# Design review: an antibody Fv against a Chloroflexota HD domain-containing protein

The target was an HD domain-containing protein from Chloroflexota, possibly a single domain of the full protein.

Target sequence: MLSEAEFALFLRFDRGERWHSYRVMRTLQEAGHGRLELLKAALLHDVGKTQSPLSVWDRSLIVVVKKLLPGKTAVWGNHTQPGWKRPFVVKAQHPEWGAQLAAAAGSSDLVVNLIRRHQDNLTAEDTSEEDELLHLLQWADDKN

Starting antibody Fv: VH: EVTLKESGPALVKPTQTLTLTCTFSGFSLSRKTGVAGWIRQPPGKALEWLANIVVSDKKFYNPSLKNRLTISKDTSKNQVVLTMTNMDPVDTATYYCARIFVHAIAVWGQGTMVTVSS VL: DIQMTQSPSSLSASVGDRVTITCLASEDVDNDLAWYQQKPGKAPKLLIYAADKLYSGVPSRFSGSGSGTDYTLTISSLQPEDFATYYCQQYDKVPRTFGGGTKVEIK

Predicted starting complex, target first:
């Protein structure tokens, strides 16, 4: 399924992220959504996180701050030199980092776009074929 | 605009096989993203899901009816077909065709009333 | 099968009232839940999907909330055109199952 270069990206995940990404793909397959580009995007959607891995503490901090100070997560996520804001930068920017990694690995434009957009806020107004695949990716991700 | 139109008999005798056809307009069943389904509603009662057919031609059936139901699609005619065997008066209902958006039934047909009686 | 229990089975309310309808699933449905509106003699229409997402063209007075087994449809300011029966539906597991409906009558 994955090319050699894409598989090398997948192997950058730690075990937990690898299992998560696999479960997202399997959720789509079991629901009957077997389009190759969607399954590839499921496997690779979080690969941008491998450029700046987060600890359990970092992930807990993001959840707490998002609940208590939701406006701050967007502001802090836009820094270019993150320092202590690194967890928020990773949260906000890993979709773009992952898209760039997938593009460099030769992934199709559709796969790259699904990765780039996997955390976009979609509405029912977003009905292109790419948008529908993205709705499915987000649904499967949310279940895992 | 996506619209769905059901067609089939209004009256079926017990033990006969019901065949219902749903014709899609404004959406092509050859697309890789669509899911279609069938739901029924007995008079004055709640809705009951019957079957879905997905892009990969994978089919899901209500287990209480699975030996009686067959769903298929004909992409050249842009149609989805439901076949239900061994009809009984308890199967009297309005039958709806549906387009599934991601998770939910986004577009319903107008429905076709099927009465099962001698 | 996941049983979906709606309450109340019917209610009467005045224009402008806040109306709340609940849906209780016998198992966790993981926000795979939809709300439909059905007027007499008509096919249902989708209001809410994924527990809290508003479908296209649905007025903003409708909202969904909840998680796990407990879900709620809220109409923040009831309008005369909201007279209808409302159904919840889970799509987490096969078979997809519907609640028994809640009839909303305008006083």
């Amino acid at each position: 399924m994955l090319s050699e270069a894409e598989f090398a990206l997948f192997l950058r995940f730690d075990r937990g992220e690898r299992w998560h990404s696999y479960r997202v793909m399997r959720t789509l397959q079991e629901a009957g959504h077997g389009r190759l580009e969607l399954l590839k995007a499921a496997l690779l959607h979080d690969v941008g996180k491998t450029q700046s891995p987060l600890s359990v503490w970092d992930r807990s901090l993001i959840v707490v701050v998002k609940k208590l100070l939701p406006g701050k997560t967007a502001v802090w996520g836009n820094h270019t030199q993150p320092g202590w804001k690194r967890p928020f930068v990773v949260k906000a920017q890993h979709p773009e980092w992952g898209a760039q990694l997938a593009a460099a690995a030769g992934s199709s434009d559709l796969v790259v776009n699904l990765i780039r957009r996997h955390q976009d806020n979609l509405t029912a107004e977003d009905t292109s074929e790419e948008d529908e695949l993205l709705h499915l990716l987000q649904w499967a991700d949310d279940k895992n | 605009e996506v619209t769905l139109k059901e067609s089939g008999p209004a009256l079926v005798k017990p033990t006969q096989t019901l065949t219902l056809t749903c014709t899609f307009s404004g959406f092509s069943l050859s697309r890789k993203t669509g899911v279609a389904g069938w739901i029924r509603q007995p008079p004055g009662k709640a809705l009951e899901w019957l079957a879905n057919i997905v892009v990969s031609d994978k089919k899901f059936y209500n287990p209480s009816l699975k030996n009686r139901l067959t769903i298929s699609k004909d992409t050249s005619k842009n149609q989805v077909v439901l076949t239900m065997t061994n009809m009984d008066p308890v199967d009297t209902a309005t039958y709806y065709c549906a387009r599934i958006f991601v998770h939910a039934i986004a577009v319903w047909g107008q429905g076709t009333m099927v009465t099962v009686s001698s | 099968d996941i049983q979906m229990t709606q309450s109340p089975s019917s209610l009467s309310a005045s224009v402008g009232d806040r109306v709340t309808i609940t849906c209780l699933a016998s198992e966790d449905v993981d926000n795979d839940l939809a709300w439909y509106q059905q007027k007499p003699g008509k096919a249902p229409k989708l209001l809410i999907y994924a527990a809290d997402k508003l479908y296209s063209g649905v007025p903003s007075r409708f909202s969904g909330s909840g998680s796990g087994t407990d879900y709620t449809l809220t109409i923040s300011s009831l309008q005369p055109e909201d007279f209808a029966t409302y159904y919840c539906q889970q799509y987490d597991k096969v078979p997809r199952t519907f609640g028994g409906g809640t009839k909303v009558e305008i006083k």

The site joined two stretches of the target. One ran from helical Q29 to A31 into a loop bearing G32, H33 and R35. The other ran from a loop around A124 into a helix presenting E129, E132, L133, H135, L136, W139 and K143.

Residues are numbered sequentially along each chain, without an antibody numbering scheme. All structures and binding outcomes here were computed, not measured. Each design was compared with the reference, the best design up to that point, beginning with the starting Fv.

## 1. Heavy-chain F101W

With heavy-chain F101W introduced, the predicted verdict for binding was improvement. In CDR-H3, phenylalanine had rested against target H135 alone. Tryptophan kept that contact and also reached target A124 and E132, so its larger ring probably spanned the space between the target's loop and helix more fully. This design became the reference.

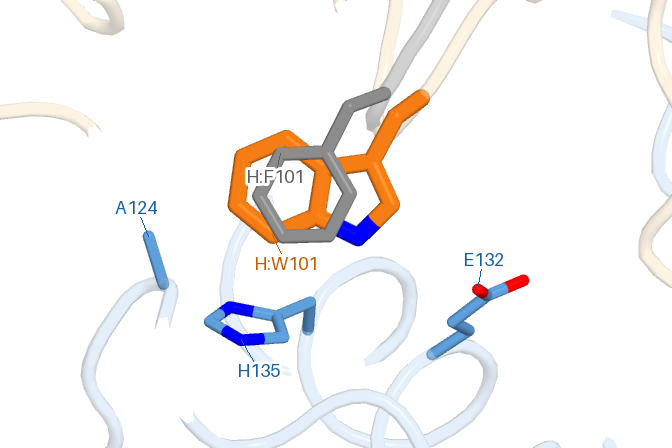
Heavy-chain F101W beside target A124, E132 and H135, with the old side chain gray, the new one orange and target residues blue. The close-ups each come from a single predicted structure, whose polar contacts are dashed; a bond that most other predictions lack is treated as absent in the text.

## 2. Heavy-chain F60R+R99L

When heavy-chain F60R+R99L was introduced into the reference, predicted binding was greatly weakened. F60 in CDR-H2 had lain against target A31, and R99 in CDR-H3 had formed a salt bridge with target E132. The mutant could not be placed reliably on the target, leaving no new contacts to interpret. Losing a nonpolar contact and a charge pair together was a plausible cause, but the share of each was unknown. Neither mutation was kept.

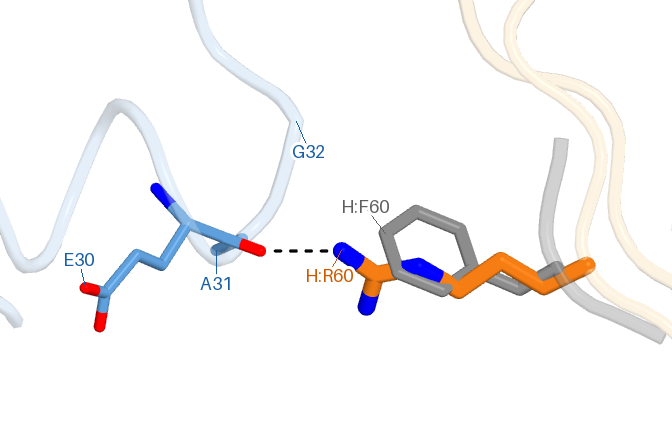
Heavy-chain F60R with target E30, A31 and G32.

## 3. Heavy-chain K58R+F60L

Adding heavy-chain K58R+F60L was expected to make binding weaker. In CDR-H2, K58 had leaned on target G32, whereas arginine hydrogen-bonded to the backbone of target Q29 and E30. Leucine at position 60 lost the phenylalanine's contact with target A31 and found no lasting substitute. The new hydrogen bonds may have been too little to repay the loss of the ring, although neither mutation was tested alone. The reference stayed as it was.

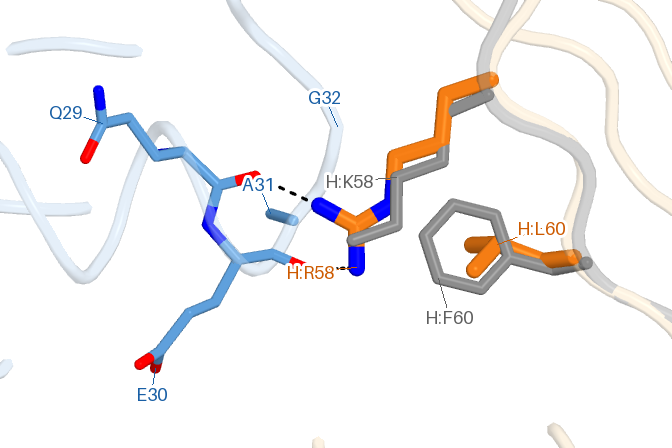
Heavy-chain K58R+F60L with target Q29, E30, A31 and G32.

## 4. Light-chain L54N+Y55R

With light-chain L54N+Y55R, the modelled association seemed to deteriorate. Position 54 in CDR-L2 only grazed target A124 as either residue. Y55 had sat against that alanine, and arginine scarcely reached it. Elsewhere, heavy-chain R99 gained a salt bridge to target D126 and heavy-chain V102 met target W139, while heavy-chain R31 lost a hydrogen bond to the backbone of target T127.

An aromatic face probably suited the alanine's methyl group better than a charged side chain did, but the second mutation and the wider shifts clouded that reading. The pair was dropped.

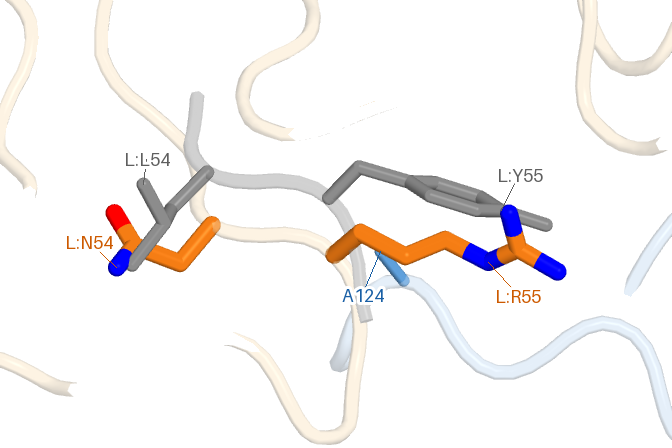
Light-chain L54N+Y55R with target A124.

## 5. Light-chain D30S

The computed verdict on light-chain D30S was essentially unchanged binding. The CDR-L1 aspartate had made a salt bridge with target K143, which serine merely brushed. Light-chain D32 and D92 had also paired with that lysine in the starting design, so a third acid may have been redundant. The reference kept D30.

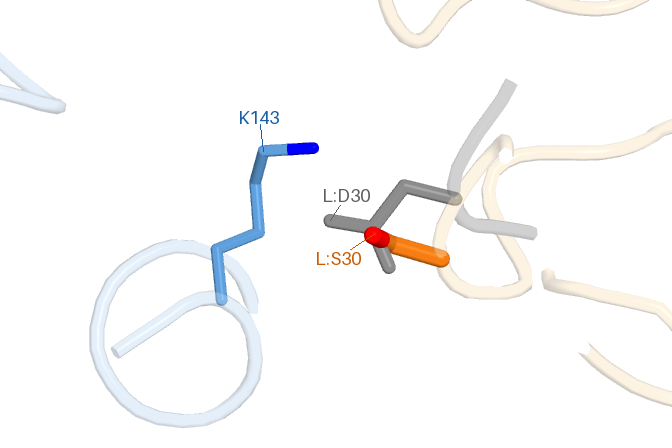
Light-chain D30S with target K143.

## 6. Heavy-chain W101L

Once heavy-chain W101L was introduced, the predicted verdict was severe impairment. Tryptophan had touched target A124, E132 and H135, while the leucine design gave no trustworthy bound arrangement. Tryptophan thus ranked above phenylalanine and far above leucine, suggesting that this position needed a broad aromatic surface and that hydrophobicity alone was insufficient. W101 was retained.

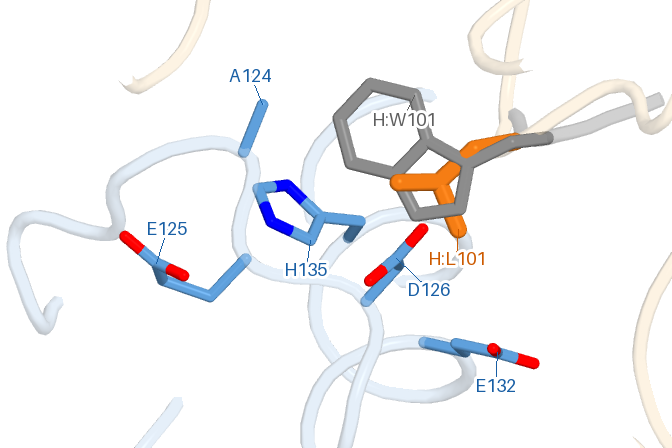
Heavy-chain W101L with target A124, E125, D126, E132 and H135.

## 7. Heavy-chain F27L + light-chain D30R

When heavy-chain F27L + light-chain D30R was introduced, predicted binding was left about the same. F27 in CDR-H1 had only skimmed target E132, and leucine had no persistent target contact. At light-chain position 30, the salt bridge gave way to a positive charge near target K143. Any repulsion apparently cost little, perhaps because nearby acids offset it. Neither mutation was carried forward.

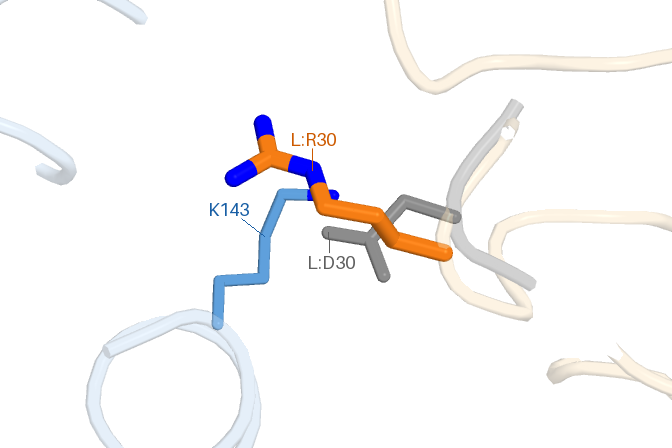
Light-chain D30R with target K143.

## 8. Light-chain D30I

Adding light-chain D30I was expected to make binding little different. Isoleucine replaced the salt bridge to target K143 with packing against the same lysine. Heavy-chain K58 also gained a hydrogen bond to the backbone of target E30, and light-chain Y49 settled against target A124 and bonded to its backbone. These extra contacts brought no clear benefit, and position 30 again looked indifferent to side-chain chemistry. The reference was unchanged.

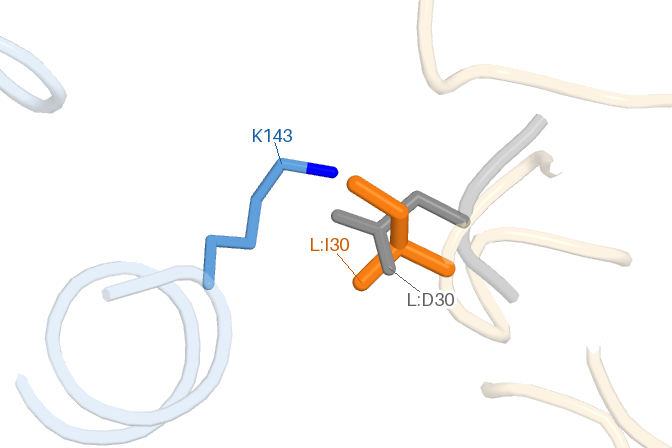
Light-chain D30I with target K143.

## 9. Heavy-chain G34M+H103L

With heavy-chain G34M+H103L, the modelled association seemed to improve. Position 34 in CDR-H1 made no stable target contact before or after. In CDR-H3, leucine kept the histidine's packing against target W139 but gave up its hydrogen bond to target H33. Meanwhile, heavy-chain K32 came against target E129 and near the like charge of target R35, and light-chain Y49 gained a hydrogen bond to the backbone of target A124.

The contacts did not clearly explain the gain. Replacing glycine may have steadied CDR-H1, or leucine may have fitted the tryptophan better, but neither mutation could be credited separately. Both entered the reference.

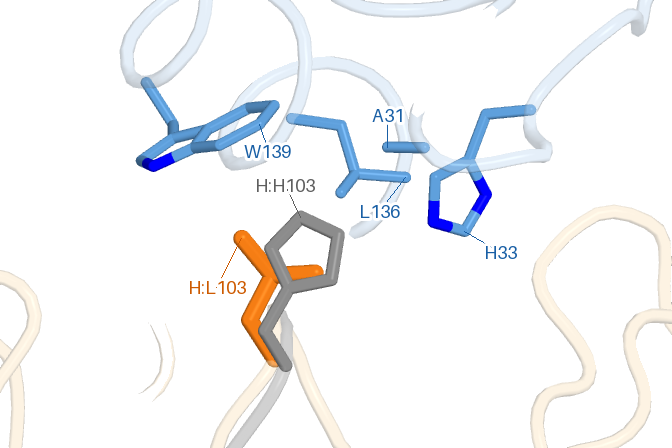
Heavy-chain H103L with target A31, H33, L136 and W139.

## 10. Heavy-chain L103R

The computed verdict on heavy-chain L103R was roughly unchanged binding. Arginine lay against target W139 as leucine had. Its aliphatic stem and flat guanidinium group can both sit on an aromatic ring, which may explain why the charge was tolerated. Leucine stayed in the reference.

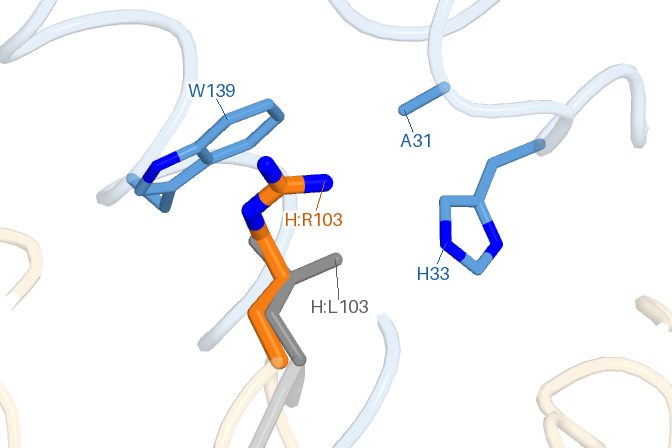
Heavy-chain L103R with target A31, H33 and W139.

## 11. Heavy-chain T33S + light-chain D30E

With heavy-chain T33S + light-chain D30E introduced, the predicted verdict was impairment. In CDR-H1, serine preserved the threonine's hydrogen bond to target E132 but lost its packing against target E132 and L133. The light-chain glutamate maintained the salt bridge to target K143. Given the earlier tolerance at position 30, the missing threonine methyl group was the likelier cause, although T33S was never isolated. Both mutations were set aside.

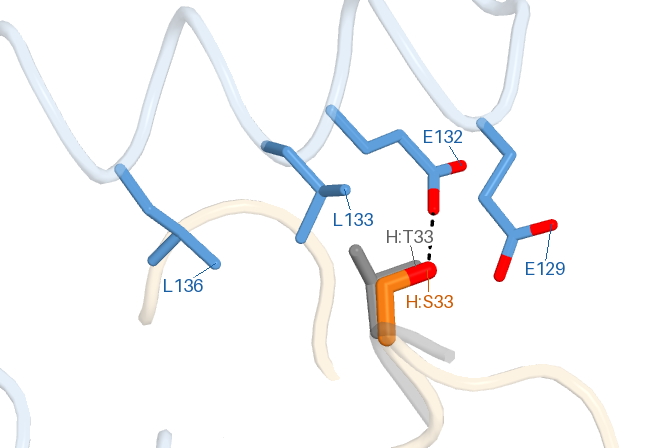
Heavy-chain T33S with target E129, E132, L133 and L136.

## 12. Heavy-chain K32Y

When heavy-chain K32Y was introduced, predicted binding was left essentially unchanged. Tyrosine in CDR-H1 removed the positive charge near target R35. It kept the packing against target R35 and E129, along with the backbone hydrogen bond to E129. Those shared contacts may have mattered more than the charge. The reference kept K32.

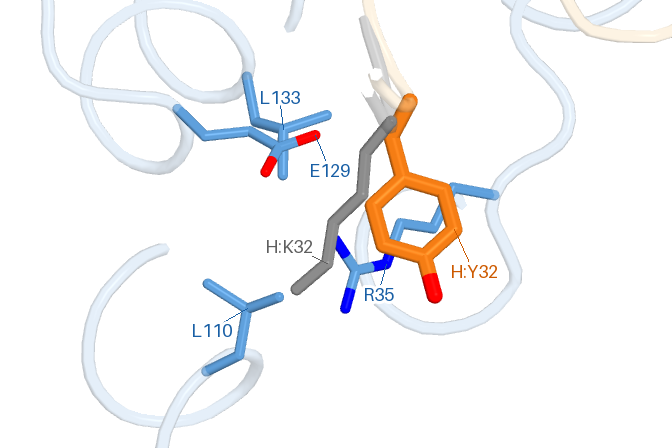
Heavy-chain K32Y with target R35, L110, E129 and L133.

## 13. Light-chain S56R

Adding light-chain S56R was expected to make no real difference to binding. The CDR-L2 serine had touched target A124 and hydrogen-bonded to target E125. Arginine kept only the alanine contact and formed no salt bridge with the glutamate. The lost hydrogen bond was probably worth little, as is common where water can compete. The mutation was not adopted.

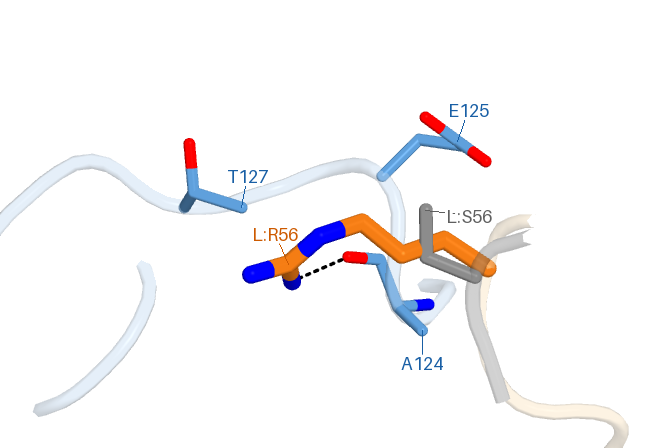
Light-chain S56R with target A124, E125 and T127.

## 14. Heavy-chain V35E

With heavy-chain V35E, the modelled association seemed to improve. Valine in CDR-H1 had hardly reached target H33, whereas the longer glutamate formed a hydrogen bond with it. That histidine had lost a polar partner in design 9, and the carboxylate plausibly filled the vacancy. This design became the reference.

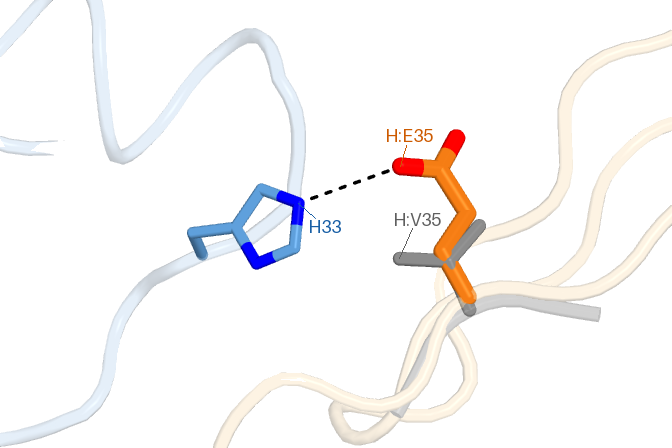
Heavy-chain V35E with target H33.

## The best design and what the target favored

Design 14 was the best overall, carrying heavy-chain G34M+V35E+F101W+H103L with the starting light chain. Its predicted binding was far better than that of the starting Fv, and its interface was modelled with moderate confidence.

Final sequence: VH: EVTLKESGPALVKPTQTLTLTCTFSGFSLSRKTMEAGWIRQPPGKALEWLANIVVSDKKFYNPSLKNRLTISKDTSKNQVVLTMTNMDPVDTATYYCARIWVLAIAVWGQGTMVTVSS VL: DIQMTQSPSSLSASVGDRVTITCLASEDVDNDLAWYQQKPGKAPKLLIYAADKLYSGVPSRFSGSGSGTDYTLTISSLQPEDFATYYCQQYDKVPRTFGGGTKVEIK

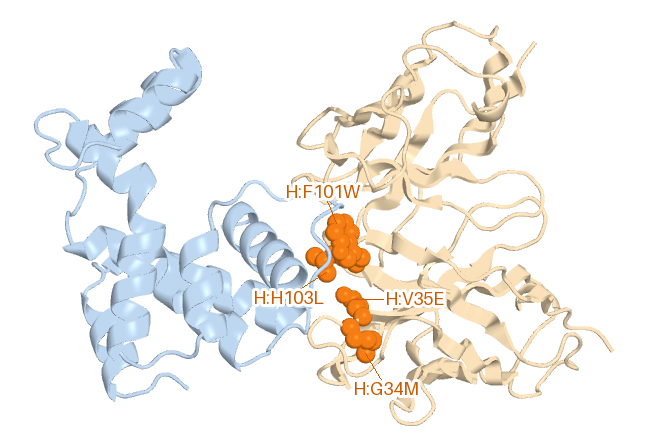
The whole final complex, with the target pale blue, the binder pale orange and the side chains that differ from the start as orange spheres.

The predictions most clearly favored tryptophan at heavy-chain 101, spanning target A124, E132 and H135, and glutamate at heavy-chain 35, hydrogen-bonding to target H33. Heavy-chain M34 and L103 were favored as a pair, with arginine serving about as well as leucine against target W139.

Paired mutations gave less direct support for keeping heavy-chain T33 against target E132 and L133, heavy-chain R99 paired with target E132, and aromatic rings at heavy-chain 60 and light-chain 55, over target A31 and A124 respectively. Light-chain D32 and D92 bridged to target K143 but were never varied. Light-chain 30 and 56 and heavy-chain 32 tolerated substitution without predicted gain.

The predictions argued against shrinking heavy-chain W101 and, more tentatively, against trimming heavy-chain T33, removing the charge of heavy-chain R99, or replacing the rings that covered the two target alanines.